# Binder design against a Crocosphaera phytochrome domain protein

The target is a phytochrome chromophore attachment site domain-containing protein from Crocosphaera.

Target sequence: MGRFAELIQQNNNSKKLMQFAIKELQQVLKVDRVAIYRFASDWSGKFIIESVAANWPKLVGTELSQVKDSAIQETQGGRYLRRESLQVNDIYQTQENDLPLSLLEQSQTKAYLLVPIFNGEKLWGLLGIFQNDRPRQW

Starting minibinder sequence: DDEDEDEDENGISEKEAKIYEAIIKIIKKGNKKQFDYLEKNGLSKKKLMFFLIEIRVKIIVKILNL

Predicted structure:
């Protein structure tokens, strides 16, 4: 095993740990997707890791993973800079979707939660929790 | 006595970790009596959901800093 193989293994272990953490949450909450969304410096964002049930479209590894022109980008971090979460029980019955409606529709989302992830004092990203088969009361 | 020791801005207190483990075990292998006990002690399903989410965020932050 070369030094290159060790570095690849270390990176894979961190990714596997994050994947396991969100998969366990998905199963416990009985939701259709849990995903980690990372902000770029311009407040666009990217879904980087997800656990999604087999019958639903993937975001990570597809063109849908990169999100621009969201309300979060327009407000440069929005409510999440204040450590607030967003609960959307029905994407069509809310005055506020912080993710683009086209993304929500193409991922087949009907309800979702967005929870801020702070690393120290820096808003790093969001934990997204999505229900697809129906709207739901969170 | 619970505000005392335990949490840095990215950490999970020892107390929170023990509570999380217990809740996960009950969710995975528990019966209705155990769920009823939790609800009687103020841990409704909604509160349980938000607690589990909060702890997962803290775990993600720890992994980010490895």
């Amino acid at each position: 095993m070369g030094r290159f193989a060790e570095l690849i293994q270390q990176n894979n272990n961190s990714k596997k740990l994050m994947q396991f953490a969100i998969k366990e949450l998905q199963q416990v909450l009985k939701v259709d997707r849990v995903a980690i969304y990372r902000f770029a410096s311009d407040w666009s964002g990217k879904f980087i890791i997800e656990s999604v049930a087999a019958n639903w479209p993937k975001l990570v590894g597809t063109e849908l993973s990169q999100v621009k022109d969201s309300a979060i980008q327009e407000t440069q971090g929005g409510r999440y800079l204040r450590r607030e979460s967003l609960q959307v029980n029905d994407i069509y019955q809310t005055q506020e979707n912080d993710l683009p409606l086209s993304l929500l529709e193409q991922s087949q989302t009907k309800a979702y939660l967005l929870v801020p992830i702070f690393n120290g004092e820096k808003l790093w990203g969001l934990l997204g929790i999505f229900q697809n088969d129906r709207p739901r009361q969170w | 006595d619970d505000e005392d020791e335990d949490e840095d801005e990215n950490g999970i207190s020892e107390k929170e970790a023990k509570i999380y483990e217990a809740i996960i075990k009950i969710i995975k292998k528990g019966n209705k009596k155990q769920f009823d006990y939790l609800e009687k002690n103020g841990l409704s399903k909604k509160k349980l959901m938000f607690f589990l989410i909060e702890i997962r965020v803290k775990i993600i932050v720890k992994i980010l800093n490895l």

All structures and shifts in binding described here are computational predictions rather than measurements.

## Mutant 1

Q: Binder Glu9 grazes target Gly120, Ile60 packs against target Ile36 and Leu127, and Ile63 against target Ser14, Leu17 and Met18. How does p.Glu9Gln + p.Ile60Leu + p.Ile63Thr fare?

A: It greatly underperforms the starting design in silico and is dropped. Gln9 has no steady contact, Leu60 shifts to target Met18, and Thr63 keeps only Leu17. Lost hydrophobic packing probably outweighs new contacts from binder Tyr20 and Leu52, though no change is tested alone.

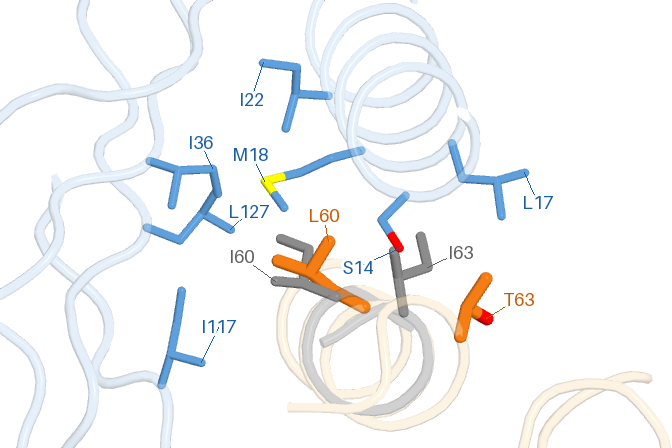
Changes p.Ile60Leu + p.Ile63Thr (old side chains gray, new orange) are shown with target residues (blue) including Leu17, Met18, Ile36 and Leu127. In every panel, a dashed line is a polar contact in that particular model; the text counts only contacts that most of the models share.

## Mutant 2

Q: Neither Ile12, in a binder loop, nor Gln34, in its second helix, steadily touches the target. What does p.Ile12Leu + p.Gln34Lys do?

A: This mutant outperforms the start by a wide margin in silico and becomes the best design so far. Leu12 packs against target Lys16, Leu17 and Phe20, and binder Asn10 and Glu16 also reach that helix. Lys34 stays out of contact, so the likelier contributor is leucine, whose shape may better fit this largely hydrophobic patch.

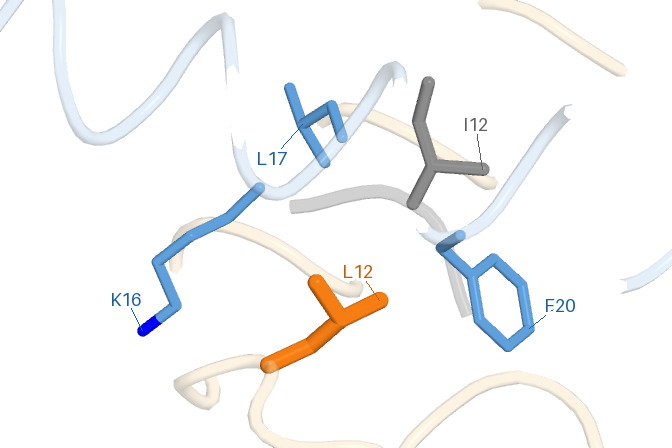
Change p.Ile12Leu appears beside target Lys16, Leu17 and Phe20, with the old binder overlaid on the new pose.

## Mutant 3

Q: In the binder's third helix, Lys46 packs against target Trp138, and Leu52 brushes target Leu25, Val28 and Leu29. Arg56 contacts target Ala21 and Leu25 and forms a salt bridge with Glu24. What follows from p.Lys46Arg + p.Leu52His + p.Arg56Tyr?

A: It outperforms the best design so far in silico, and all three changes are carried forward. Arg46 adds hydrogen bonds to target Gln87 and the Trp138 backbone, while His52 rests on Val28. Tyr56 lies against target Ala21, Glu24 and Leu25 and hydrogen-bonds to Glu24. Combining packing with polar bonds plausibly helps, but the credit cannot be divided.

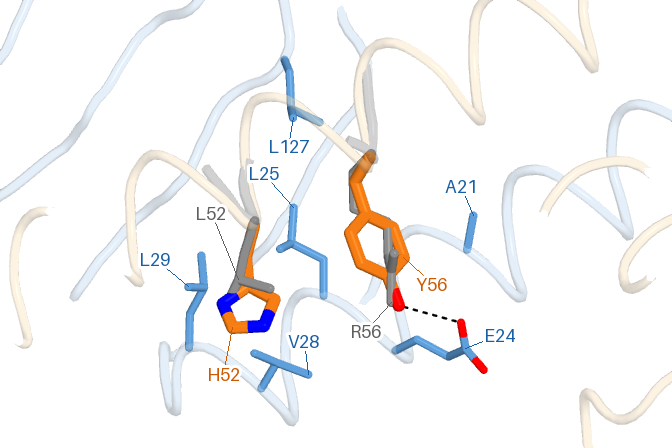
Changes p.Leu52His + p.Arg56Tyr are drawn with target residues including Ala21, Glu24, Leu25 and Val28.

## Mutant 4

Q: Binder Asp8, Ala17 and Ile24 have no steady target partners. Does p.Asp8Asn + p.Ala17Met + p.Ile24Lys make a difference?

A: In silico it roughly matches the best design so far, which stays. Asn8 remains unengaged, Met17 packs against target Phe20, and Lys24 forms a salt bridge with target Glu24. Binder Tyr20 and Tyr56 already cover these partners between them, perhaps leaving little to gain.

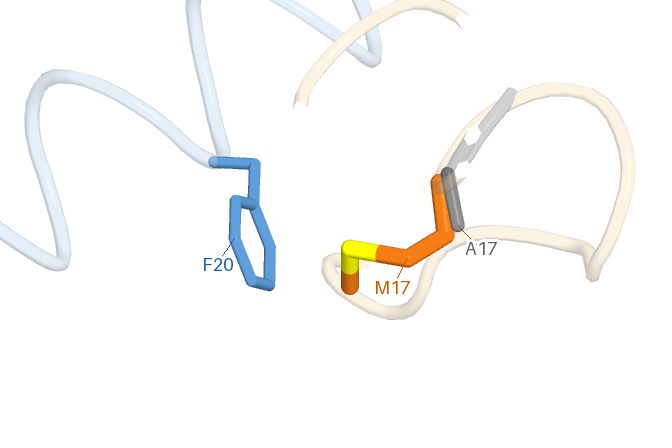
Change p.Ala17Met is shown with target Phe20.

## Mutant 5

Q: Lys18, Ile24 and Leu38, in the binder's second helix, lack lasting target contacts. What comes of p.Lys18Arg + p.Ile24Lys + p.Leu38Ile?

A: The computed result is about level, and nothing is kept. Arg18 and Ile38 stay off the target. Lys24 pairs with target Glu24, while binder Glu16 loses its salt bridge to target Lys16. Such pairs may be worth little because they compete with water.

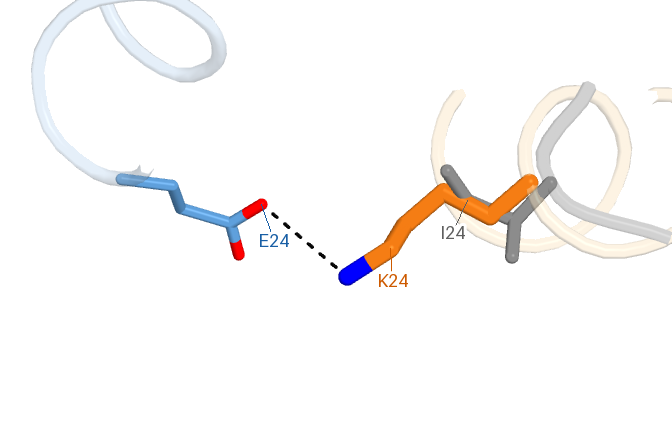
Change p.Ile24Lys is shown with target Glu24.

## Mutant 6

Q: Ile55 and Lys62, in the binder's third helix, make no steady target contact. How does p.Ile55Val + p.Lys62Ala compare?

A: It underperforms badly in silico and is discarded. Neither new residue engages the target, and binder Ile60 even gains packing against target Ile117 and Leu127. The contacts do not explain the loss.

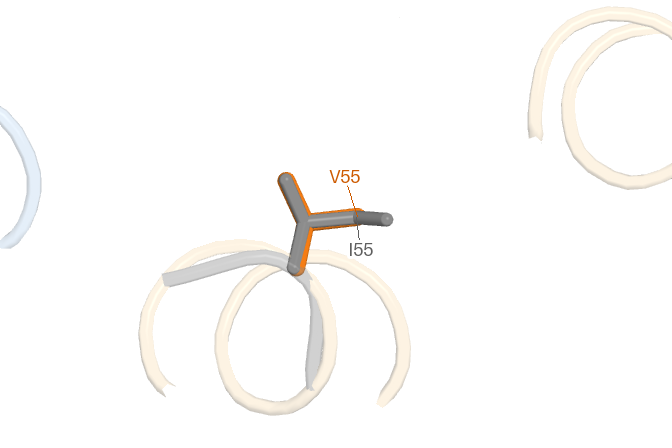
Change p.Ile55Val is shown with no target residue near enough to draw.

## Mutant 7

Q: Binder Glu16 packs and forms a salt bridge with target Lys16, Ile24 has no steady partner, and His52 rests on target Val28. What about p.Glu16Asp + p.Ile24Lys + p.His52Tyr?

A: Performance in silico is essentially unchanged, so the best design so far stands. The shorter Asp16 trades target Lys16 for Leu17, Lys24 pairs with target Glu24, and Tyr52 keeps Val28. Either ring seems able to cover that valine.

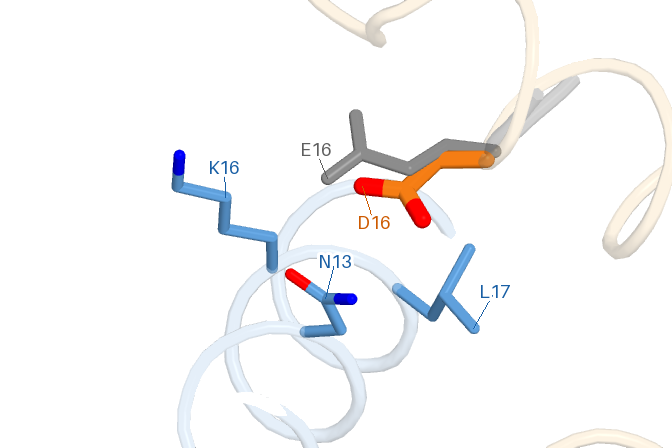
Change p.Glu16Asp appears with target Asn13, Lys16 and Leu17.

## Mutant 8

Q: Binder Leu12 packs against target Leu17 and Phe20, Phe35 has no steady partner, and His52 contacts target Val28. Where does p.Leu12Ile + p.Phe35Leu + p.His52Leu land?

A: It falls far behind in silico and is rejected. Ile12 loses its hold, Leu35 makes no steady contact, and Leu52 only skims target Val28. Binder Glu16 also lets go of target Lys16, and binder Tyr20 of target Phe20. Together with mutant 2, this suggests that Leu12 anchors the region, although the other changes may contribute.

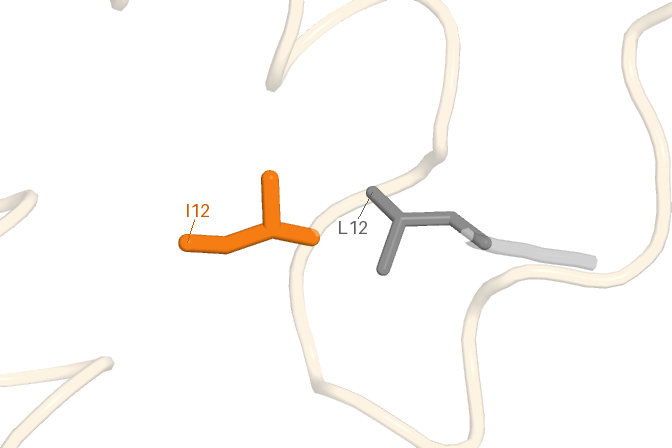
Change p.Leu12Ile is shown with the old binder overlaid on the new pose and no target residue within drawing range.

## Mutant 9

Q: Binder Ala17 and Ile24 do not steadily engage the target. What does p.Ala17Met + p.Ile24Lys do on its own?

A: It ties, approximately, with the best design so far in silico and is set aside. Met17 again meets target Phe20, and Lys24 target Glu24. The similar outcome of mutant 4 suggests that p.Asp8Asn was hiding no benefit.

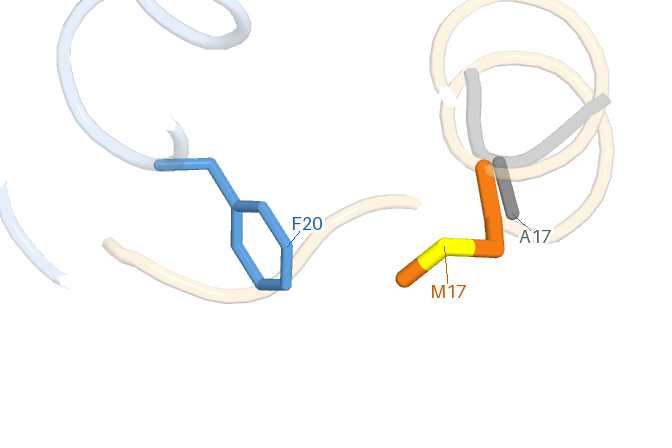
Target Phe20 is drawn beside change p.Ala17Met.

## Mutant 10

Q: Binder Tyr20 packs against target Leu17, Phe20, Ala21 and Glu24, and Tyr56 against target Ala21, Glu24 and Leu25. Both hydrogen-bond to Glu24. What is the effect of p.Tyr20Leu + p.Tyr56Asn?

A: The mutant underperforms in silico and is not kept. Leu20 retains only target Phe20, while Asn56 touches Leu25 and hydrogen-bonds to the Ala21 backbone. Reduced coverage of this target helix and the loss of both bonds to Glu24 probably account for the decline.

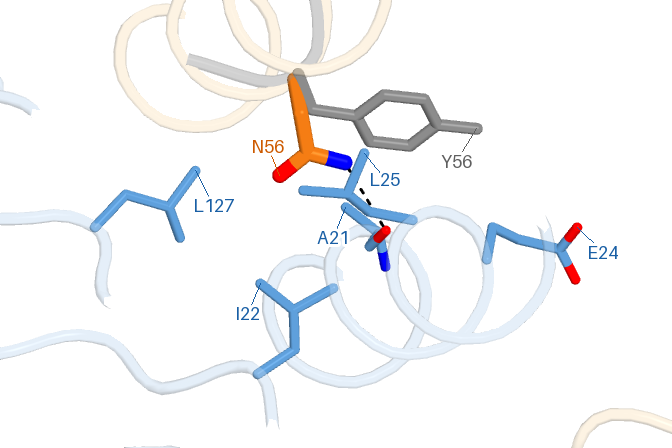
Change p.Tyr56Asn is drawn with target residues including Ala21, Glu24 and Leu25.

## Mutant 11

Q: Binder Ile60 packs against target Ile36, and Leu64 against target Met18 and Trp124. How does p.Ile60Arg + p.Leu64Phe perform?

A: It underperforms severely in silico and is abandoned. The binder cannot be placed reliably, so its new contacts are unknown. A plausible cause is the long, charged arginine at a hydrophobic site, though this pair alone cannot clear Phe64.

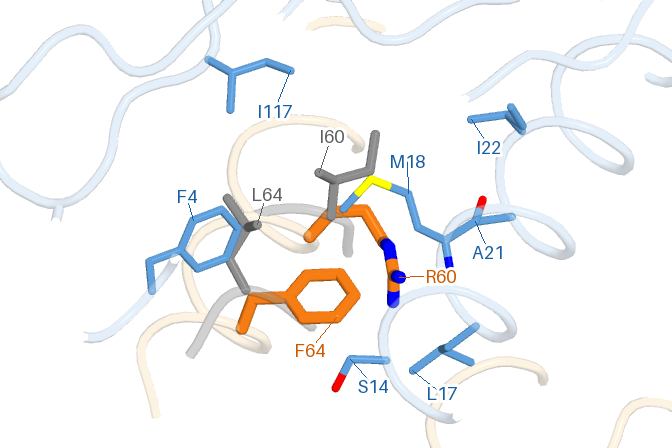
Changes p.Ile60Arg + p.Leu64Phe appear with target residues including Leu17, Met18, Ile22 and Ile117.

## Mutant 12

Q: Binder Ala22 and Lys47, in the second and third helices, lack steady target contacts. What happens with p.Ala22Ser + p.Lys47Gly?

A: Predicted binding hardly moves, and neither change is adopted. Ser22 and Gly47 also stay clear of the target, which may be why they are tolerated.

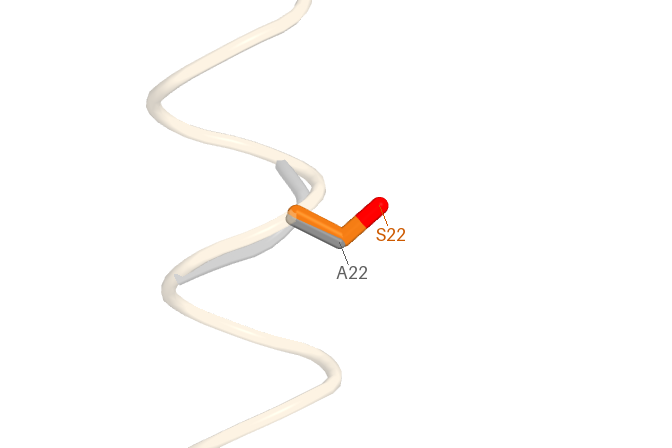
Change p.Ala22Ser is shown without target residues, none being close enough.

## Mutant 13

Q: Binder Glu9 has no steady partner, Glu16 pairs with target Lys16, and Ile19 grazes target Leu17. What does p.Glu9Pro + p.Glu16Gln + p.Ile19Leu bring?

A: It performs on a par with the best design so far in silico, without replacing it. Pro9 stays free, Gln16 hydrogen-bonds to target Asn13, and Leu19 packs against target Leu17. The salt bridge at binder position 16 appears replaceable.

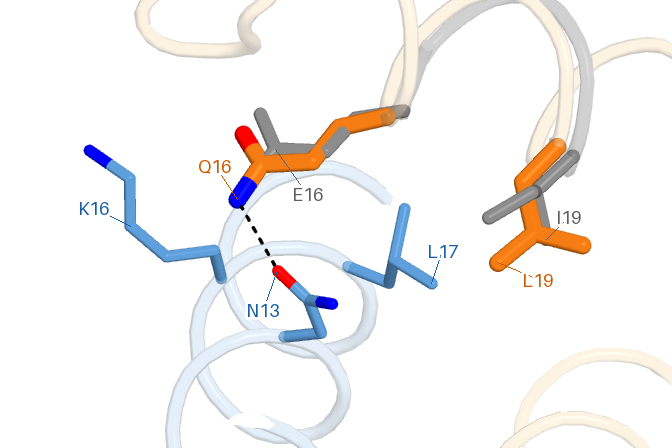
Changes p.Glu16Gln + p.Ile19Leu are shown with target Asn13, Lys16 and Leu17.

## Mutant 14

Q: Binder Glu7 brushes target Phe20, Val61 skims target Ile117, Phe118 and Asn119, and Leu64 packs against target Met18 and Trp124. How does p.Glu7Arg + p.Val61Leu + p.Leu64Phe turn out?

A: The outcome in silico is about even, and the changes are left behind. Arg7 brings like charge close to target Lys16, Leu61 contacts target Asn119, and Phe64 keeps both of leucine's partners. This site apparently accepts an aromatic ring, pointing to Arg60 as the likelier problem in mutant 11.

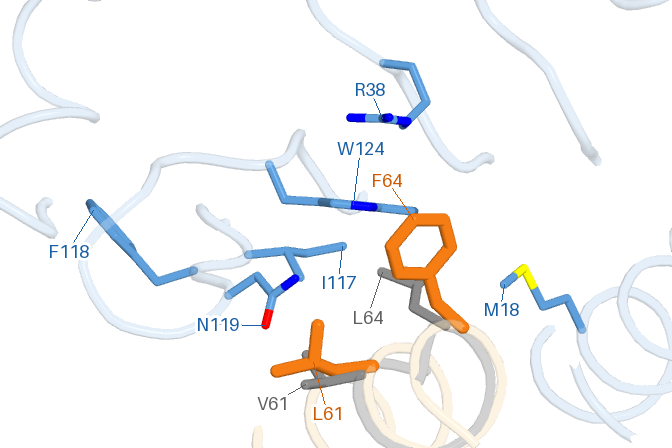
Changes p.Val61Leu + p.Leu64Phe are drawn with target residues including Met18, Asn119 and Trp124.

## Mutant 15

Q: Binder Ile19 lightly touches target Leu17, and Ile24 has no lasting contact. What results from p.Ile19Leu + p.Ile24Lys?

A: It neither outperforms nor underperforms appreciably in silico, so the best design so far remains. Leu19 packs against target Leu17, and Lys24 bridges to target Glu24. Adding contacts to already covered residues again seems to offer little.

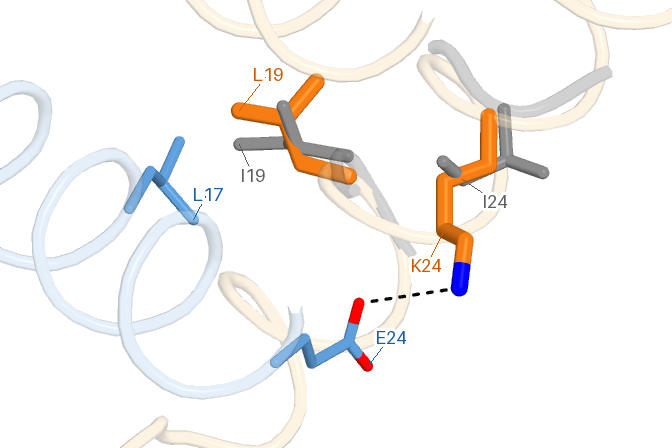
Changes p.Ile19Leu + p.Ile24Lys appear with target Leu17 and Glu24.

## Mutant 16

Q: Binder Glu16 forms a salt bridge with target Lys16, and Phe50 packs against target Gln87. How does p.Glu16Ser + p.Phe50Leu do?

A: It comes out much the same in silico and is not retained. Ser16 only brushes target Asn13 and Leu17, and Leu50 has no steady partner. Binder Arg46 loses packing against target Trp138, while binder Met49 gains target Leu113. The lost contacts may be minor, or offset by that gain.

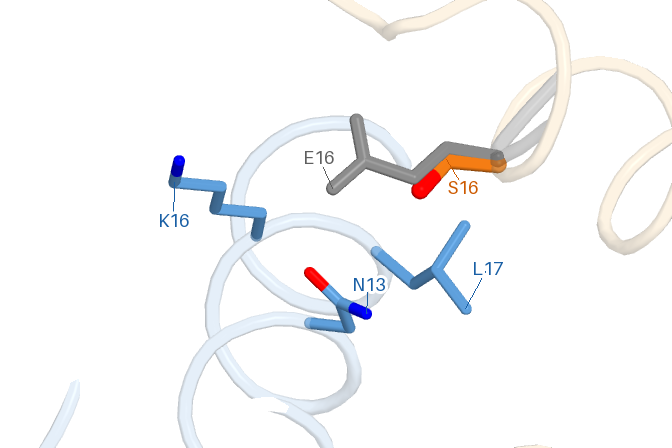
Change p.Glu16Ser is drawn beside target Asn13, Lys16 and Leu17.

## The best design and what the target favors

Mutant 3 is the overall best, carrying p.Ile12Leu + p.Gln34Lys + p.Lys46Arg + p.Leu52His + p.Arg56Tyr. It far outperforms the start in silico, with a confidently predicted interface.

Final sequence: DDEDEDEDENGLSEKEAKIYEAIIKIIKKGNKKKFDYLEKNGLSKRKLMFFHIEIYVKIIVKILNL

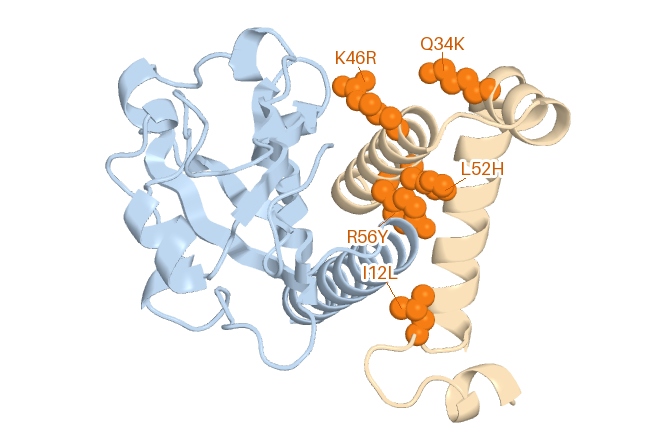
The final complex shows the target in pale blue, the binder in pale orange, and side chains differing from the start as orange spheres.

The predictions favor a hydrophobic face on the binder's third helix. Met49, Ile53 and Val57, never varied here, cover target Leu29, Val115, Ile117, Leu127 and Ile129. Isoleucine is favored at 60, against target Ile36, and at 63, against target Leu17 and Met18. Position 64 accepts leucine or phenylalanine beside target Trp124.

Along the target helix from Leu17 to Val28, the predictions favor binder Leu12, tyrosines at 20 and 56 that both pack and hydrogen-bond to target Glu24, and histidine or tyrosine at 52. Binder Arg46 supplies hydrogen bonds to target Gln87 and Trp138, and binder Asn65 to target Asn119. Binder position 16 is permissive, and Lys24 brings no evident gain.

Judging from combined changes, the predictions argue against isoleucine at 12, leucine or arginine at 60, threonine at 63, and shrinking both tyrosines. They also disfavor shortening Ile55 and Lys62 together, even though neither steadily touches the target.